# Shaping a minibinder against RhaR

The target is the HTH-type transcriptional activator RhaR, from Alphaproteobacteria.

Target sequence: MAVDADWKIAAHADTATAAIDLCRIHWPTPFELTLCEAAPTISLNLAPPHGHKEGRYAAPRADFLPMGDILFHPAGTRLETRGLGGDQSFLRVMFRDRAPGGGEGPDLDIDPADPHVQRALLDVRQPEVAGAMRRIADELARPGMASAFLLDGLTTLLAVDLARGLGRLSEEDEPARGGLAGWQLNRVRERIAEADIQPPTVSELATLVRLSPRHLSRAWRASTGTTLSDAVEDARQARAEAMIRAGDRQLKEIAYLLGFSSPSSFSTAFRRRTGMSPQEFARR

Starting minibinder: SEQALRDRLEEIFEELQGAVLDFSPEARWELQGLLDRYSNKQAGADPEEIYRELRAFMRRLARRAAAVDTPASRRVLRVVRRLLRQ

All structures and binding effects described here are computed, not measured.

## The first two helices and the loop beyond

The variant p.Gln17Met + p.Lys41Asn + p.Ala43Val is predicted to weaken binding, so the starting design remains the baseline. In binder helix 1, Gln17 hydrogen-bonds to the backbone of target Cys36, which methionine's side chain cannot mimic. In the binder's loop, Lys41 forms a backbone hydrogen bond and a salt bridge with target Glu32, while Ala43 has no stable contact. Losing polar interactions may be the cost, but the variant cannot be placed reliably.

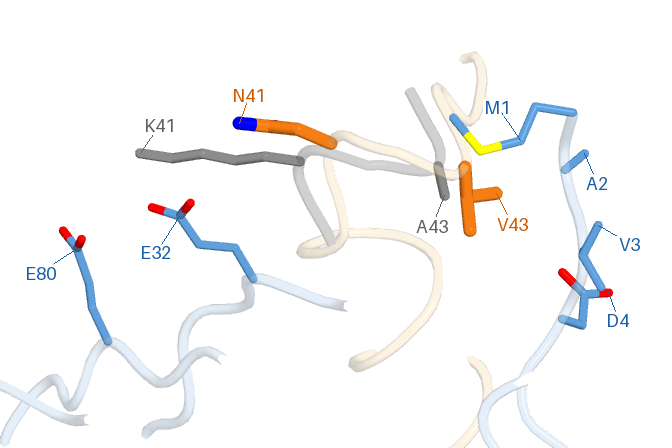
Binder p.Lys41Asn + p.Ala43Val overlaid on the baseline pose near target Val3, Asp4 and Glu32, with old side chains gray, new ones orange and target residues blue. Dashes in these pictures mark polar contacts in a single prediction; the discussion ignores those that don't recur across predictions.

With p.Glu14Gln + p.Gln17Tyr, the design is inferior by the score. Binder Glu14, also in helix 1, only grazes target Ala38, whereas Gln17 has a hydrogen bond that a bulky tyrosine might disrupt. The variant's position is uncertain, and neither substitution can be blamed alone.

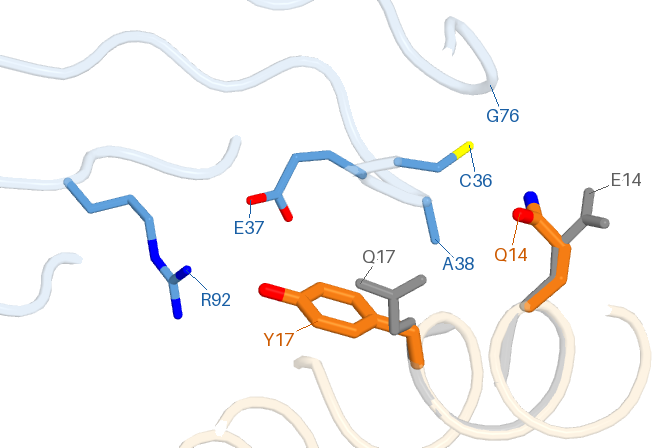
Binder p.Glu14Gln + p.Gln17Tyr overlaid on the baseline pose near target Cys36, Glu37 and Ala38.

In helix 2, p.Arg37Leu + p.Ser39Asn is predicted to impair binding. Binder Arg37 pairs with target Asp4, and binder Ser39 hydrogen-bonds to the backbone of target Thr34. No dependable complex emerges, but leucine lacks the charge and asparagine may crowd the target strand.

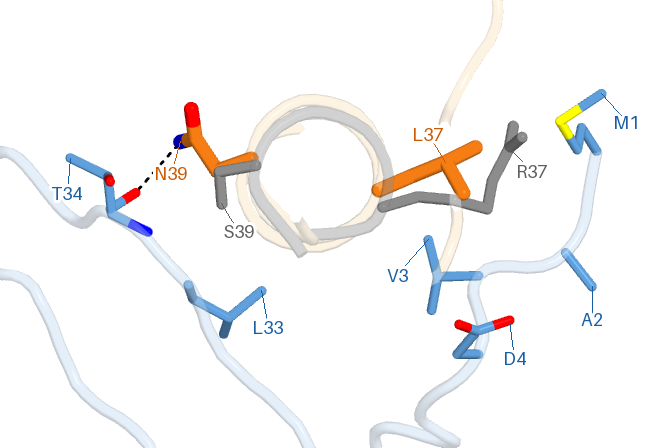
Binder p.Arg37Leu + p.Ser39Asn beside target Asp4, Leu33 and Thr34.

On its own, p.Glu14Phe is predicted to strengthen binding greatly. Where glutamate hardly reached the target, the phenyl ring rests against target loop residues Cys36, Ala38 and Gly76, probably burying surface poorly suited to a charge. Binder Gln17 switches its hydrogen bond to target Glu37, and binder Leu21 gains contact with target Ala19 and Arg96. This becomes the baseline.

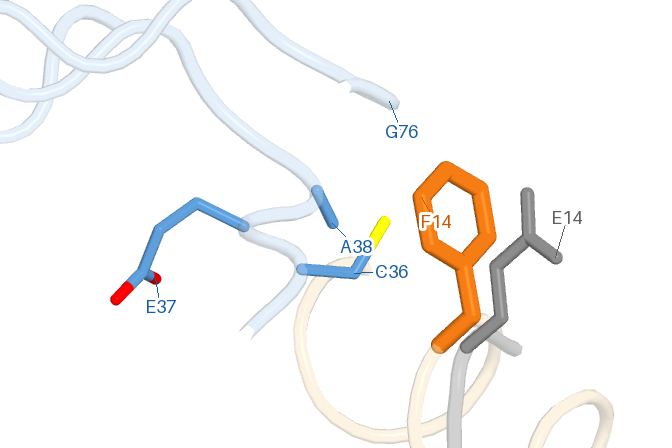
Binder p.Glu14Phe beside target Cys36, Glu37, Ala38 and Gly76.

## Along the target's strands and neighboring loops

The combination p.Asp22Asn + p.Trp29Ala + p.Ala43Ser is inferior to that baseline by the score. In binder helix 1, neutral Asn22 reduces a salt bridge with target Arg96 to a hydrogen bond. In helix 2, Ala29 keeps tryptophan's contact with target Ile9 but loses target His12, while the loop's Ser43 gives up a faint touch on target Val3. Either the missing charge or the thinner packing could be responsible.

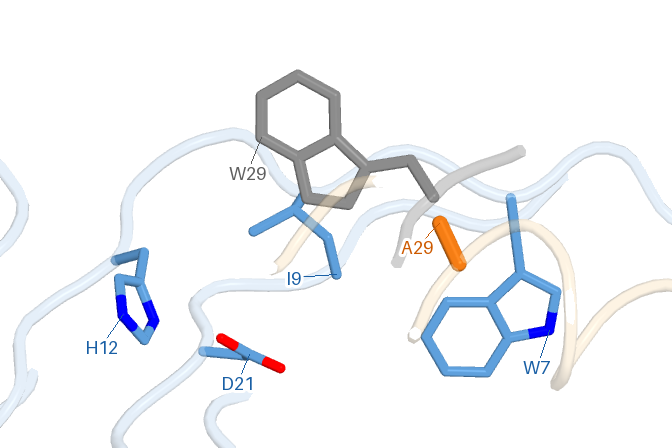
Binder p.Trp29Ala beside target Trp7, Ile9 and His12.

Together, p.Pro25Ala + p.Gln42Arg are predicted to improve binding, and both are carried forward. Binder Ala25, early in helix 2, sits against target His12 as proline did. In the binder's loop, Arg42 keeps glutamine's contact with target Phe31 and adds target Pro30. Arginine's longer reach may help, as may alanine's ease in a helix; their effects are not separated.

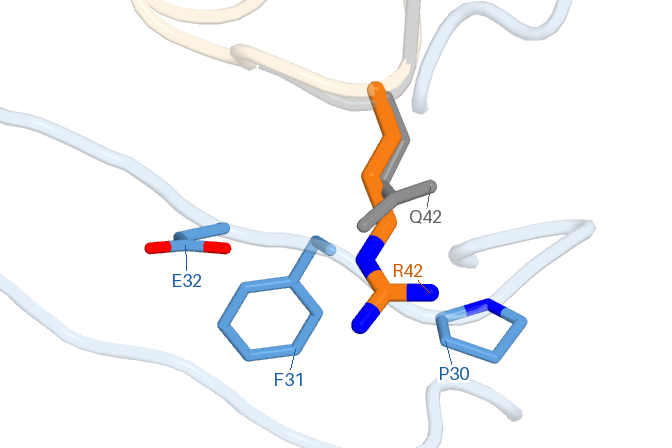
Binder p.Gln42Arg beside target Pro30, Phe31 and Glu32.

Introducing p.Phe14Asn + p.Gln17Met + p.Arg28Met is predicted to impair binding severely. The binder gives up its ring at position 14, Gln17's hydrogen bond to target Glu37, and the salt bridges from Arg28 in helix 2 to target Asp14 and Asp21. Any of these losses could explain why no convincing binding arrangement is found.

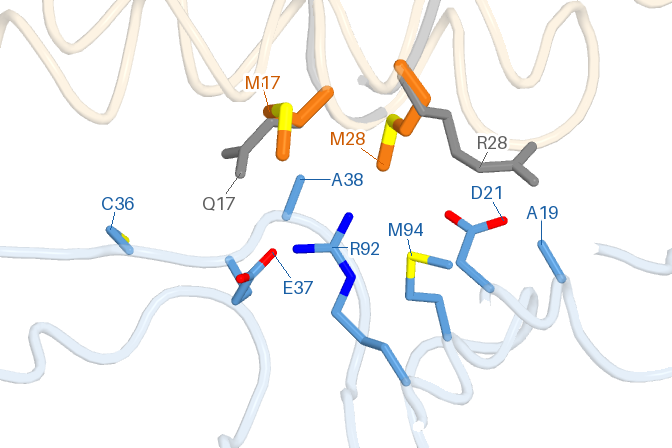
Binder p.Gln17Met + p.Arg28Met overlaid on the baseline pose near target Asp21, Glu37 and Met94.

The variant p.Trp29Gln + p.Asp36Leu + p.Ser39Ala is superior by the score and becomes the baseline. All three sit in binder helix 2. Tryptophan touched only target Ile9; Gln29 lies against target Trp7, Lys8 and Ile9 and hydrogen-bonds to the Ile9 backbone. Binder Leu36 loses aspartate's hydrogen bond to target Trp7 but nestles among target Trp7, Trp27 and Leu33, a greasy patch that plausibly prefers leucine.

Binder Ala39 lacks serine's hydroxyl yet keeps the backbone-to-backbone hydrogen bond with target Thr34. Elsewhere, binder Gln17 and Gln32 lose their hydrogen bonds. The net gain belongs to the three substitutions as a set.

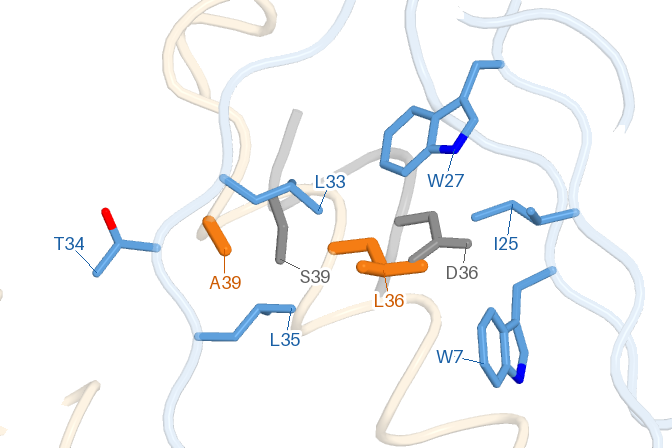
Binder p.Asp36Leu + p.Ser39Ala beside target Trp7, Trp27, Leu33 and Thr34.

## The contact faces of helices 1 and 2

In helix 1, p.Phe14Val + p.Gln17Phe is predicted to weaken binding sharply. The baseline's Phe14 now spans target Cys36, Glu37, Ala38, Gly76, Trp183 and Arg210, while binder Gln17 just brushes the first three. Valine may be too short for that surface, or a ring at position 17 too bulky, though the variant's placement is too uncertain to tell.

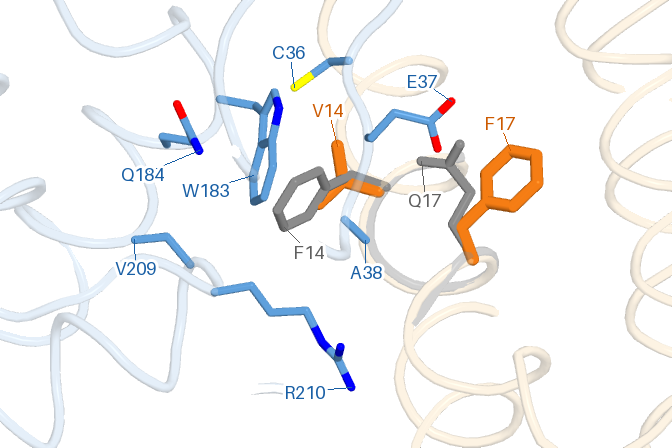
Binder p.Phe14Val + p.Gln17Phe overlaid on the baseline pose near target Cys36, Ala38, Trp183 and Arg210.

With p.Leu35Glu + p.Ala39Ser, predicted binding is essentially unchanged, and the baseline stays. The binder's Leu35 leans on the target's Leu35, whereas glutamate only skims target Cys36. Binder Ser39 still hydrogen-bonds to the backbone of target Thr34. New packing by binder Gln17 and Arg28, on target Ala38 and Met94 respectively, may offset the lost leucine contact.

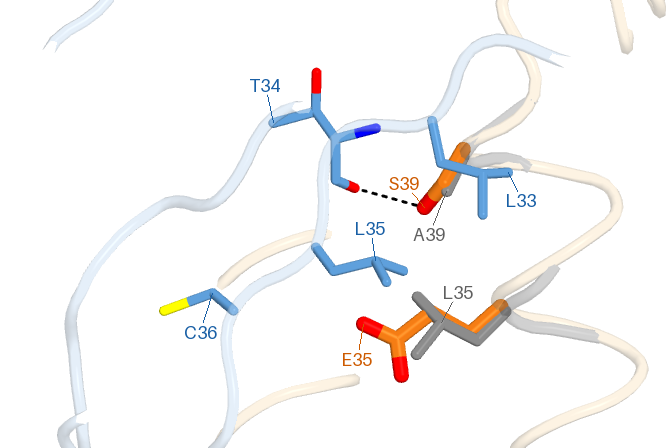
Binder p.Leu35Glu + p.Ala39Ser beside target Thr34, Leu35 and Cys36.

The pair p.Ala19Glu + p.Arg28Gln is far inferior by the score. Binder Ala19, in helix 1, has no lasting target contact, but binder Arg28 forms a salt bridge with target Asp21 that neutral glutamine cannot make. That loss is a likely cause, although the added glutamate could also contribute and there is no reliable complex to inspect.

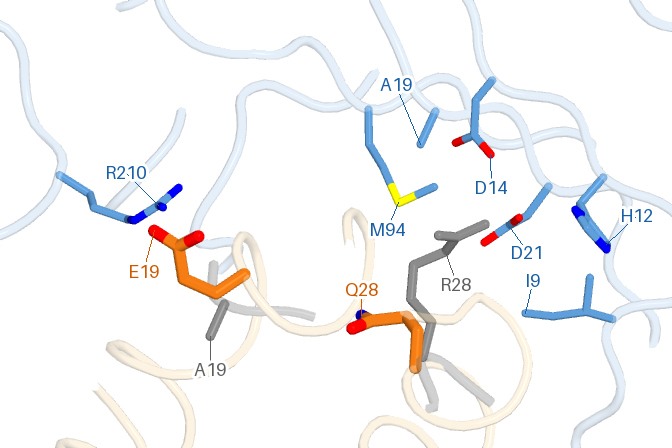
Binder p.Ala19Glu + p.Arg28Gln overlaid on the baseline pose near target Asp14, Asp21 and Met94.

Making p.Phe14Leu + p.Arg37Tyr leaves the design about level by the score, so neither is kept. Binder Leu14 covers less than the ring did but retains target Cys36, Glu37 and Ala38, perhaps the important part of the patch. Binder Tyr37 trades the salt bridge with target Asp4 for packing against target Ala2 and Val3, which may compensate.

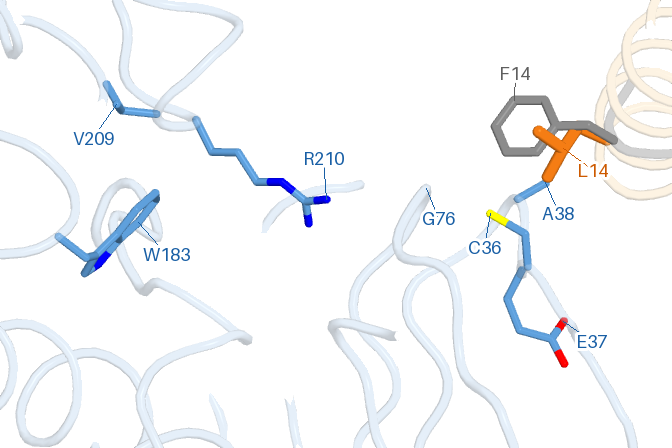
Binder p.Phe14Leu with target Cys36, Glu37, Ala38, Gly76 and Trp183.

The variant p.Glu11Tyr + p.Gln17Tyr + p.Arg82Asp is predicted to impair binding greatly. In helix 1, binder Glu11 lies against target Trp183 and pairs with target Arg187. Neither new tyrosine holds a contact, and binder position 82, in helix 4, has no steady partner before or after. The binder shifts, and its Phe14 loses target Glu37 and Gly76. The lost salt bridge or extra bulk at position 17 may drive that movement.

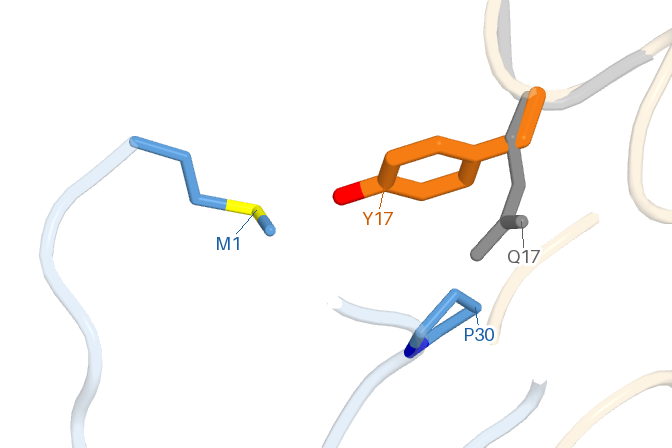
Binder p.Gln17Tyr with target Met1 and Pro30, the baseline binder overlaid on the variant's pose.

Combining p.Asp22Glu + p.Leu36Glu is predicted to weaken binding severely. The variant has no trustworthy placement, but the baseline suggests why: binder Glu36 would put a charge among target Trp7, Trp27 and Leu33. Aspartate was accommodated there earlier, with a hydrogen bond, so length or geometry may matter as well as charge. Lengthening binder Asp22 could also disturb its salt bridge with target Arg96.

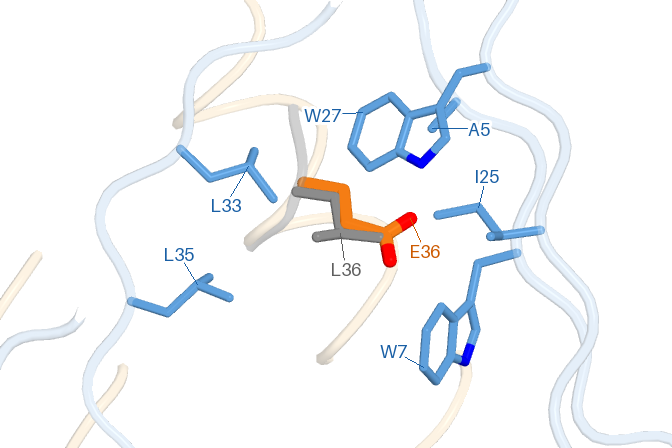
Binder p.Leu36Glu overlaid on the baseline pose near target Trp7, Trp27 and Leu33.

## The whole interface

The best design carries p.Glu14Phe + p.Pro25Ala + p.Trp29Gln + p.Asp36Leu + p.Ser39Ala + p.Gln42Arg. It is far superior to the start by the score, and its interface is predicted with confidence.

Final sequence: SEQALRDRLEEIFFELQGAVLDFSAEARQELQGLLLRYANKRAGADPEEIYRELRAFMRRLARRAAAVDTPASRRVLRVVRRLLRQ

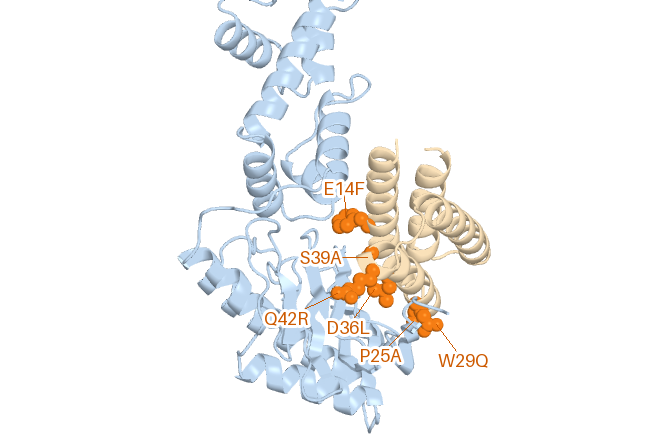
The final complex, with the target pale blue, the binder pale orange and side chains that differ from the start as orange spheres.

The predictions most clearly favor a large hydrophobic side chain at binder position 14, against the target loop around Cys36 and Ala38. Phenylalanine is the only substitution shown to help alone, and leucine appears workable alongside Tyr37. In binder helix 2, they favor Gln29 for hydrogen bonding, Leu36 for the target's tryptophan patch, and a small alanine or serine at position 39. Ala25 and the loop's Arg42 are favored jointly, while positions 35 and 37 seem more permissive.

Around this packing, the predictions favor keeping complementary charges: binder Glu11, Asp22 and Arg28 opposite target Arg187, Arg96 and Asp21, respectively. They argue against disrupting those pairs, placing glutamate at binder position 36, or replacing binder Gln17 with methionine or an aromatic residue, although each warning rests on variants with several substitutions.